A nanobody against a YdhG-like domain-containing protein, swap by swap

The starting design is a nanobody that lies against the strands and loops of a YdhG-like domain-containing protein from Cytophagales, using all three CDR loops and part of its framework. Structures and outcomes alike come from computation, not from an assay.

Target: MKATPNQKSDHVTSLLADNLEKSLYIKAEEIRQWLLDTPGISEAVKYKIPFYDFHGPLIYFNPQKDHLIIGFTKGTRIEDPFGLLIGDQKQIRHFMLDDIVDFRETLPFYIDEAIRINKILKK

Starting binder: EVQLVESGGGLVQPGGSLRLSCVGSGRFDDVAFNGWYRQAPGQEPEFLARINDKGKAFYADSVKGRFTISRDLAKSTVYLQMDYLKPEDTAVYYCNAFLKQQYKFAWGQGTQVTVSS

Structure prediction before any mutation:
Amino acid sequence: MKATPNQKSDHVTSLLADNLEKSLYIKAEEIRQWLLDTPGISEAVKYKIPFYDFHGPLIYFNPQKDHLIIGFTKGTRIEDPFGLLIGDQKQIRHFMLDDIVDFRETLPFYIDEAIRINKILKK
Amino acid sequence: EVQLVESGGGLVQPGGSLRLSCVGSGRFDDVAFNGWYRQAPGQEPEFLARINDKGKAFYADSVKGRFTISRDLAKSTVYLQMDYLKPEDTAVYYCNAFLKQQYKFAWGQGTQVTVSS
């Protein structure tokens, strides 16, 4: 049986549209759709930013005006073959999206790894 | 606060070589990685190469084996050595840096590379 895509939250849509420049908003919506196409992912606003859950916390978007911070909640467990994960935090790592950095050849790898890790860690 | 200036672009024949430089106005101690991108008219920017703060280099498949990124910390400079240039390498070349304390990218203004006989 084929799973159906998850529903978009109007609150997440408004938050992204209100806080990102148009070109970044378009990219954020593309990435959001990749996440929501994964069966079992849910989105909600927590701490005034979009959070994504899949067997626990997975990813969050922290929009800034001229870039988007994509937080991987278990980012220290993700191998970084492209050198694009940033941060010194205990578990979290960040992927930074701006108008110029191409994400389509790199970000899906990090998202797939985050999903795989949450599957392994579920109880 | 950190400013980046590219140089070394110009006209070169197919099969030729160029070395681009990217000089920073501030210390690279605060840089998590430096990168090179290019943009041809009407196209999205294309990633070429990146070097992290441990000196590990990463390359796009389209330039692997032809382009080499390097960094001289004492001179706050990042280089892109480009060999075996082709007409399809014609573009404006940009360098960038990710600044750890400011938690944002800094971009140069670009340098034109034209590969034509």
């Amino acid at each position: 049986m084929k799973a159906t895509p998850n529903q978009k939250s109007d609150h997440v849509t408004s938050l992204l549209a209100d806080n990102l420049e148009k070109s970044l908003y378009i990219k954020a919506e593309e990435i959001r759709q990749w996440l929501l196409d994964t069966p079992g992912i849910s989105e909600a606003v927590k701490y005034k930013i979009p959070f994504y859950d899949f067997h626990g916390p997975l990813i969050y978007f922290n929009p800034q005006k001229d870039h988007l911070i994509i937080g991987f909640t278990k980012g220290t467990r993700i191998e970084d073959p492209f050198g694009l994960l940033i941060g010194d935090q205990k578990q979290i790592r960040h992927f930074m999206l701006d108008d110029i950095v191409d994400f389509r050849e790199t970000l899906p790898f990090y998202i797939d790894e985050a999903i795989r890790i949450n599957k392994i860690l579920k109880k | 606060e950190v400013q980046l200036v590219e140089s070394g672009g110009g006209l070169v024949q197919p099969g030729g070589s160029l070395r681009l430089s990217c000089v920073g106005s501030g210390r690279f101690d605060d840089v998590a990685f430096n990168g090179w991108y290019r943009q041809a008219p009407g196209q999205e920017p294309e990633f070429l190469a990146r070097i992290n703060d441990k000196g590990k280099a990463f390359y796009a498949d389209s330039v692997k084996g032809r382009f080499t990124i390097s960094r001289d910390l004492a001179k706050s400079t990042v280089y892109l050595q480009m060999d075996y240039l082709k007409p399809e390498d014609t573009a404006v070349y940009y360098c960038n840096a990710f600044l750890k304390q400011q938690y944002k990218f800094a971009w140069g203004q670009g340098t034109q590379v034209t590969v034509s006989s």

Numbering is sequential along each chain, with no antibody scheme. In the binder's CDR3, Phe98, Tyr103 and Phe105 cover a largely hydrophobic patch around target Ile86 and Met96, while Lys104 forms a salt bridge with target Asp66. Phe33 of CDR1 and Arg50 and Phe58 of CDR2 meet the target loop from Pro81 to Ile86. Framework residues Tyr37, Pro45 and Trp107 rest on target Asp98, Ile100 and Val101. Each step alters the parent sequence, the best design so far, and only swaps that improve on it are carried forward.

Y103F + F105L, compared with the parent sequence, produces looser predicted binding. Binder Tyr103 loses its hydroxyl, the likely source of its hydrogen bond to target His94, and Phe105 loses the ring lying on target Met96 and Val101. The variant cannot be placed reliably, so its new contacts are unknown.

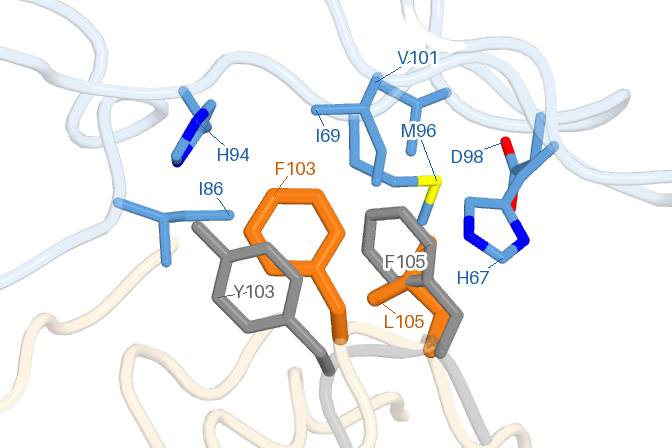
Y103F + F105L near target His94, Met96 and Val101, with old side chains gray, new ones orange and target residues blue. Here and below, any dashes link polar atoms that lie close in one sampled model; the discussion ignores those that don't recur across predictions.

In the predictions, R50K + F105Y appears to compromise binding. Binder Arg50 hydrogen-bonds to the backbone of target Phe82, which the shorter lysine may not reach, while tyrosine brings a hydroxyl to a greasy site. No dependable pose emerges to check either idea.

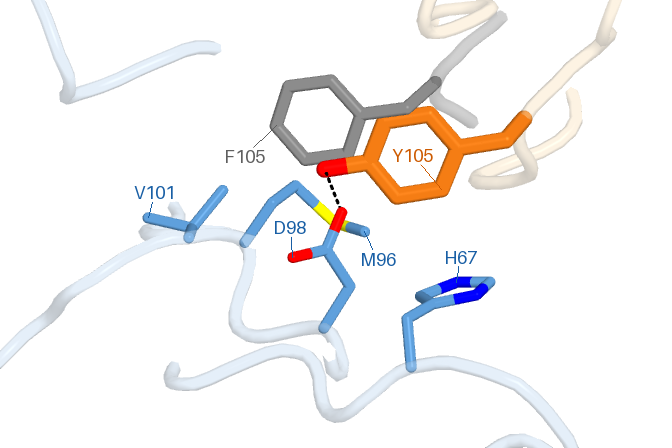
F105Y near target His67, Met96, Asp98 and Val101.

Binding is computed for F58Y + F98E, which hurts it and leaves the pose uncertain. Binder Phe58 lies along target Pro81 to Gly83, and binder Phe98 on target Ile86 and Met96. Glutamate is the likelier problem, since burying a charge against hydrophobic side chains is costly.

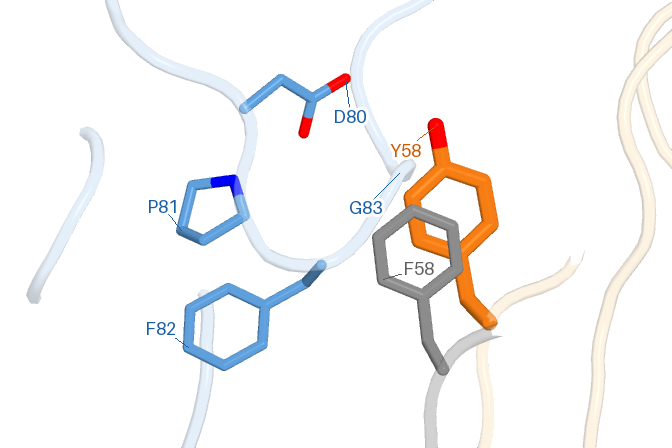
F58Y beside target Asp80 to Gly83.

The F98V + Q102E variant is predicted to bind far tighter than the parent sequence, and replaces it. The smaller valine still touches target Ile86 and Met96, while the glutamate, also in CDR3, has no steady partner. Binder Phe105 gains target His67 and Leu97, and binder Tyr37 gains target Ile100, although the salt bridge to target Asp66 disappears. Less bulk may let CDR3 settle closer, but neither swap is tested alone.

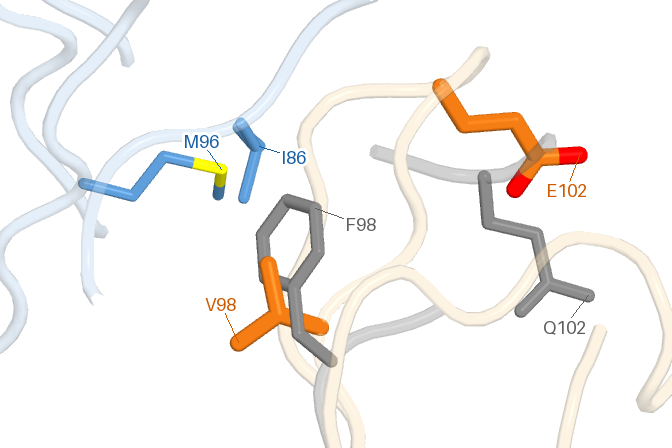
F98V + Q102E with target Ile86 and Met96.

Y103R + K104R produces far looser predicted binding, with no trustworthy pose. In the parent sequence, Tyr103 now makes a backbone hydrogen bond to target His67 and nestles among target Ile69, Ile86, His94 and Met96, whereas Lys104 only grazes the surface. Arginine's charge probably suits the tyrosine's site poorly.

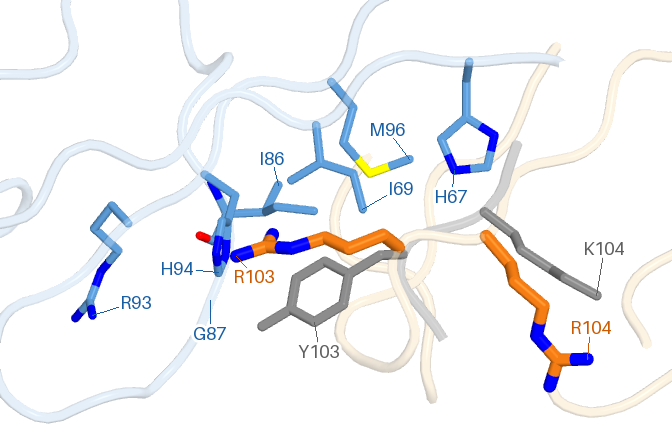
Y103R + K104R laid onto the parent's pose, near target His67, Ile69, Ile86, His94 and Met96.

As modelled, Y103E + F105M appears to compromise binding severely. The glutamate hydrogen-bonds to target His94 but gives up the tyrosine's other partners, and the methionine keeps only target Met96 and Asp98. A new polar bond apparently cannot repay so much lost packing.

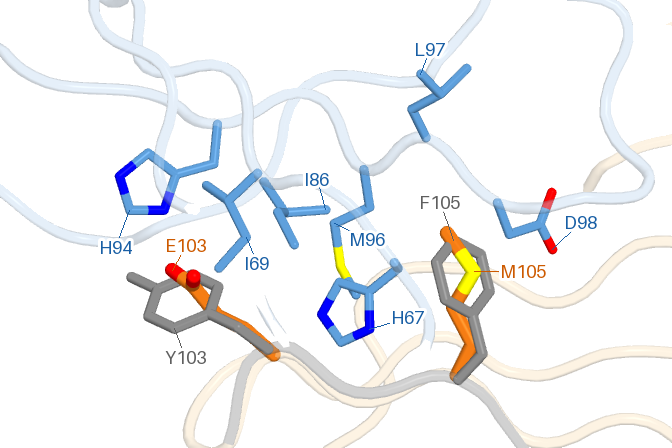
Y103E + F105M near target Ile69, His94, Met96 and Asp98.

Next comes F33Y + F58Q, which badly hurts predicted binding and leaves the placement unresolved. Binder Phe33 touches target Leu84 and Ile86, and tyrosine preserves its ring. Glutamine removes the flat face lying against target Pro81 to Gly83, plausibly the greater disturbance.

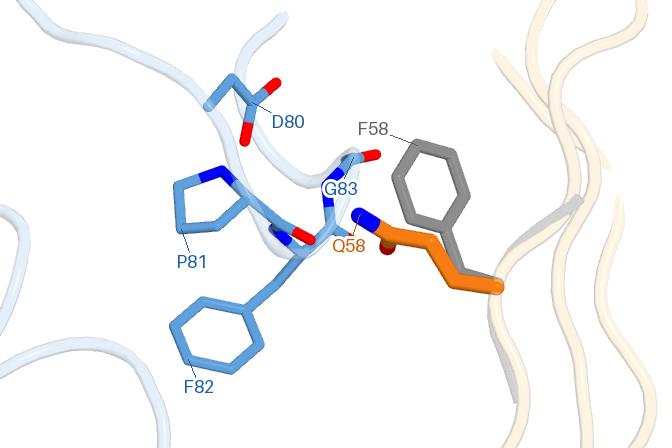
F58Q laid onto the parent's pose, beside target Asp80 to Gly83.

The R50L + F105Y variant is expected to bind far more weakly than the parent sequence. Its pose is uncertain, but a leucine side chain cannot donate arginine's hydrogen bond to target Phe82, and the added hydroxyl may disturb packing around target Met96.

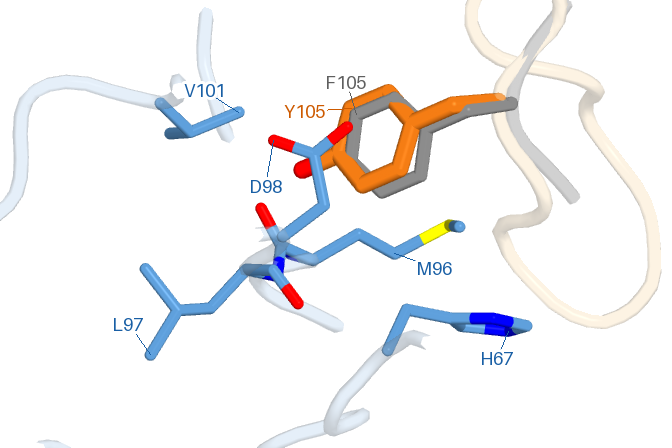
F105Y laid onto the parent's pose, near target His67, Met96, Leu97 and Val101.

R50F + K104Q produces far looser computed binding and no reliable placement. Because binder Lys104 only brushes target His67 and Met96, suspicion falls on the phenylalanine, which offers bulk but no hydrogen bond to the target loop.

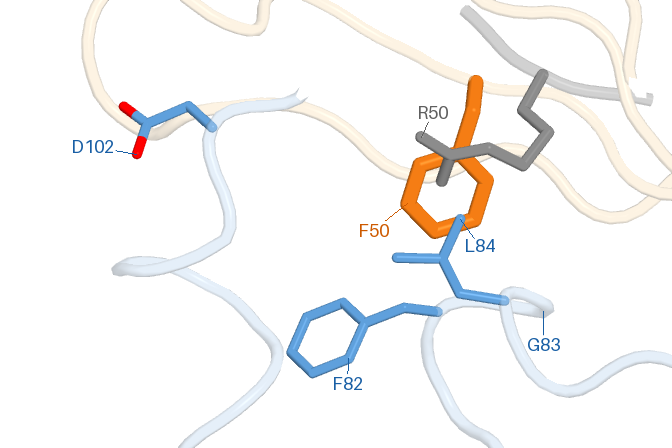
R50F near target Phe82, Gly83 and Leu84.

In the predictions, R50Q + F105Y appears to compromise binding heavily, again without a settled pose. Glutamine can donate hydrogen bonds, but it is neutral and may fall short of target Phe82. The accompanying tyrosine could also be responsible.

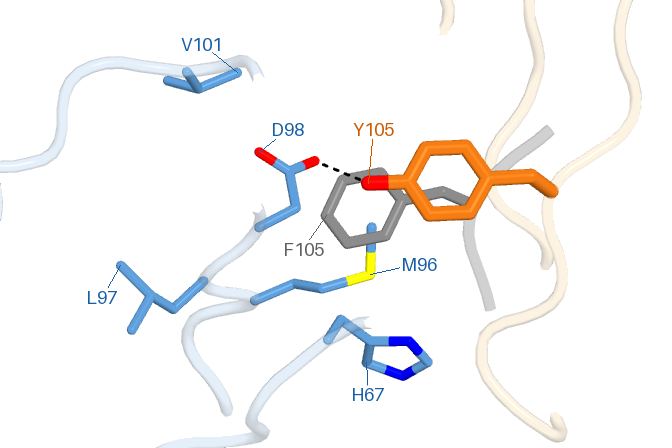
F105Y among target His67, Met96, Leu97, Asp98 and Val101.

Binding is modelled for F58I + V98I + K100F, which hurts it greatly. The swaps remove the ring beside target Pro81, add bulk against target Ile86 and Met96, and replace a CDR3 lysine that has no steady partner. Without a credible pose, the cause stays open.

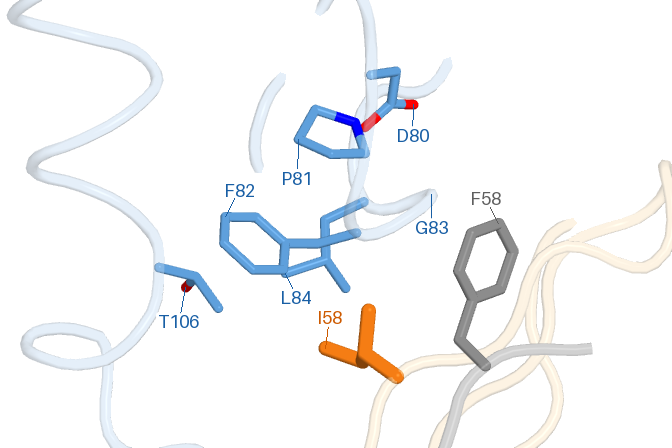
F58I beside target Asp80 to Leu84.

Against the parent sequence, the R50V + F58S variant is predicted to bind far more weakly, and its position is unclear. Both CDR2 side chains shrink, probably surrendering the hydrogen bond and the ring packing that hold target Pro81 to Leu84.

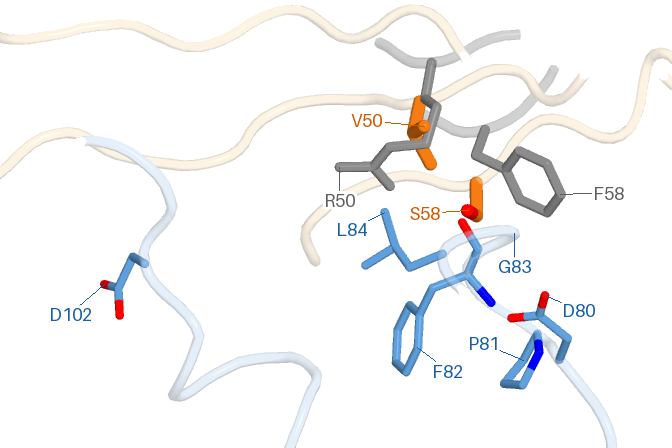
R50V + F58S beside target Asp80 to Leu84.

V98I + Y103P produces far looser modelled binding, with no convincing pose. Proline restricts the backbone and lacks an amide hydrogen, so it may break the backbone bond to target His67 as well as shedding the tyrosine's packing. Isoleucine may add crowding near target Met96.

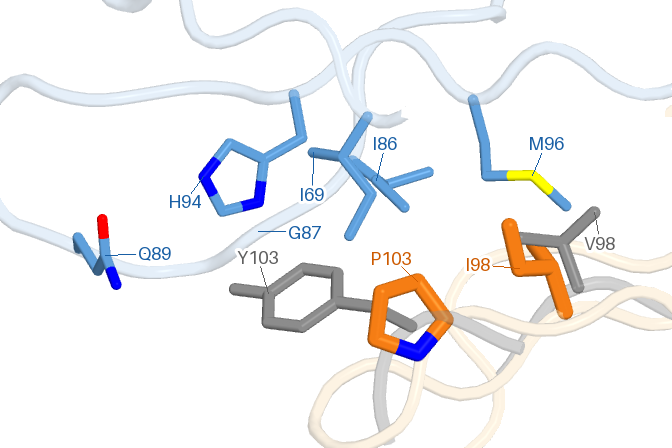
V98I + Y103P near target Ile69, Ile86, His94 and Met96.

As computed, V31I + F33Y + N52K appears to boost binding, and all three swaps enter the parent sequence. In CDR2, Asn52 has no steady contact, but Lys52 forms a salt bridge with target Asp80, touches target Gly83 and hydrogen-bonds to the backbone of target Leu85. In CDR1, Tyr33 keeps target Leu84 and Ile86, and Ile31 finds no lasting partner. The long, positive lysine is the likeliest contributor, though it is not isolated.

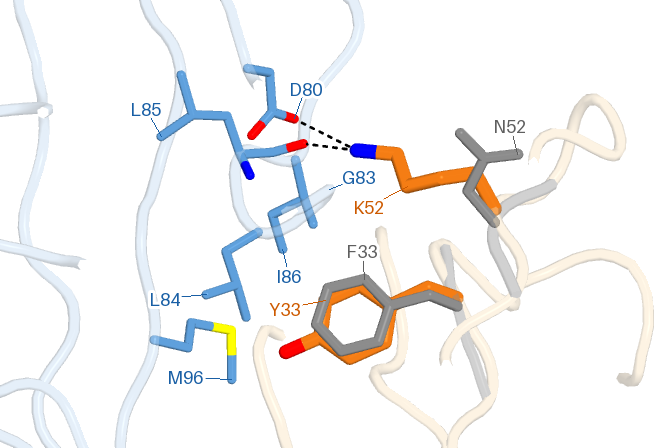
F33Y + N52K near target Asp80 and Gly83 to Ile86.

Next is F28T + F58Y + F105Y, which greatly hurts predicted binding. Position 28 in CDR1 has no steady contact either way, and binder Tyr58 keeps the same loop partners. Binder Tyr105, however, loses target His67, and binder Trp107 loses its hydrogen bond to target Asp98, suggesting that the hydroxyl at 105 unsettles this corner.

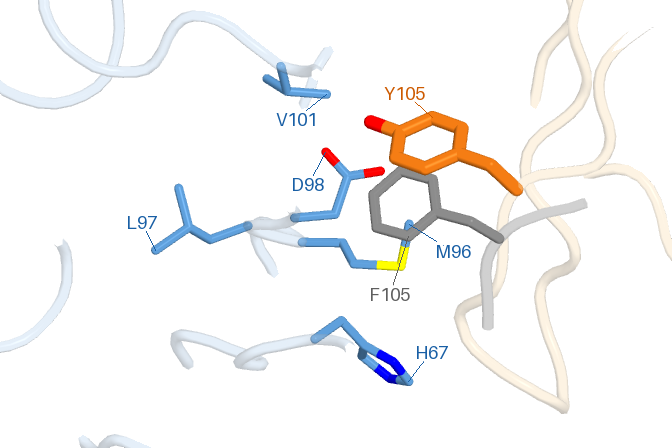
F105Y near target His67, Met96 and Asp98.

The Y103L + F105W variant is expected to bind far more weakly than the parent sequence. Leucine keeps the backbone bond but loses target Ile86 and Met96. Tryptophan adds contact with target Asp66 and a hydrogen bond to target His67, and binder Lys100 pairs with target Asp88. Despite these gains, the larger ring may be levering CDR3 off the hydrophobic patch.

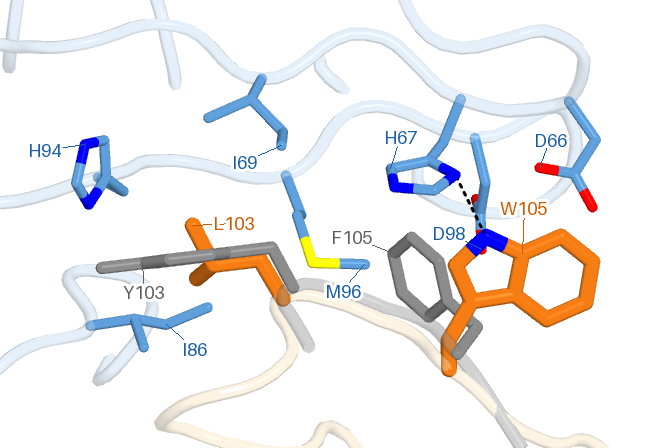
Y103L + F105W near target Asp66, His67, Ile86 and Met96.

F58Y + F105L produces looser predicted binding. Binder Tyr58 again holds target Pro81 to Gly83, while binder Leu105 keeps target His67 and Asp98 but loses Met96. Leucine is hydrophobic, yet seems too small to span this site.

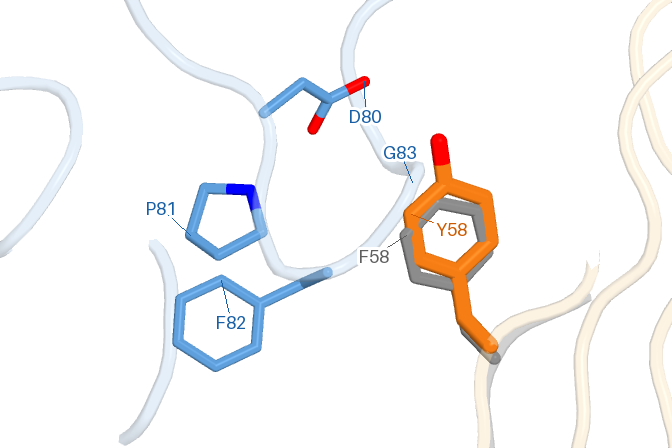
F58Y beside target Asp80, Pro81, Phe82 and Gly83.

As modelled, R50Y + F105H appears to compromise binding severely, leaving the pose in doubt. A rigid tyrosine probably cannot copy arginine's reach to the target Phe82 backbone, and histidine offers target Met96 a smaller, more polar ring.

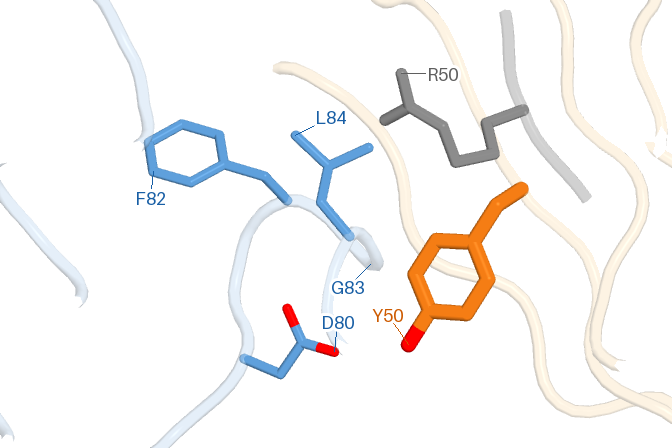
R50Y near target Asp80, Phe82, Gly83 and Leu84.

Binding is computed for F58Y + Y103L, which helps it, so both swaps are kept. Binder Tyr58 retains its loop contacts, and binder Leu103 preserves the backbone bond to target His67 along with packing against target Ile69, Ile86, His94 and Met96. Binder Lys100 gains a salt bridge to target Asp88. Both swaps also occur in losing variants, which suggests that their companions there cause the harm, though their separate effects are unknown.

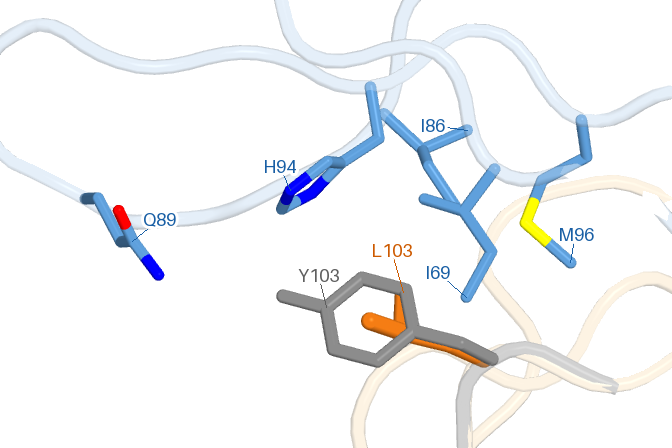
Y103L among target Ile69, Ile86, His94 and Met96.

This is the best design overall, predicted to bind far better than the start, and it carries V31I + F33Y + N52K + F58Y + F98V + Q102E + Y103L.

Final binder: EVQLVESGGGLVQPGGSLRLSCVGSGRFDDIAYNGWYRQAPGQEPEFLARIKDKGKAYYADSVKGRFTISRDLAKSTVYLQMDYLKPEDTAVYYCNAVLKQELKFAWGQGTQVTVSS

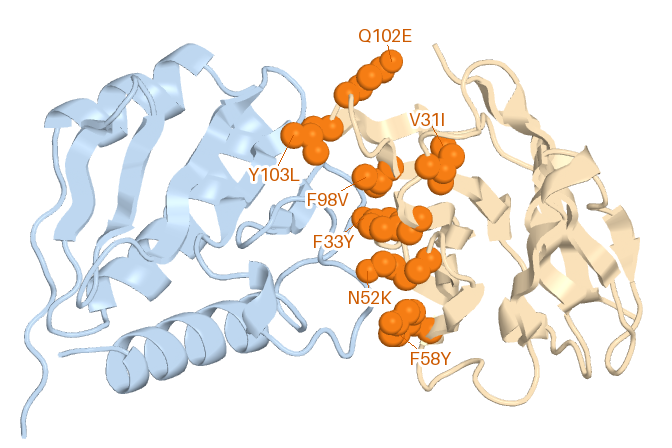
The whole final complex, with the target pale blue, the binder pale orange and side chains that differ from the start as orange spheres.

The predictions favor a binder that grips two neighboring surfaces, although no swap is tested singly. Along the target loop from Asp80 to Ile86, they favor long, positive hydrogen-bond donors, Arg50 and Lys52, with aromatic rings at binder positions 33 and 58. On the hydrophobic patch around target Met96, they favor a compact valine at binder position 98, leucine or tyrosine at 103 with its backbone bond intact, and phenylalanine at 105. At the edges, binder Lys100 pairs with target Asp88, and framework Tyr37, Pro45 and Trp107 cover target Ile100 and Val101.

The predictions disfavor charge at binder positions 98 and 103, proline at 103 and loss of the ring at 58. Every variant that replaces binder Arg50 or Phe105 is predicted to fare worse, even when the replacement is a close chemical relative.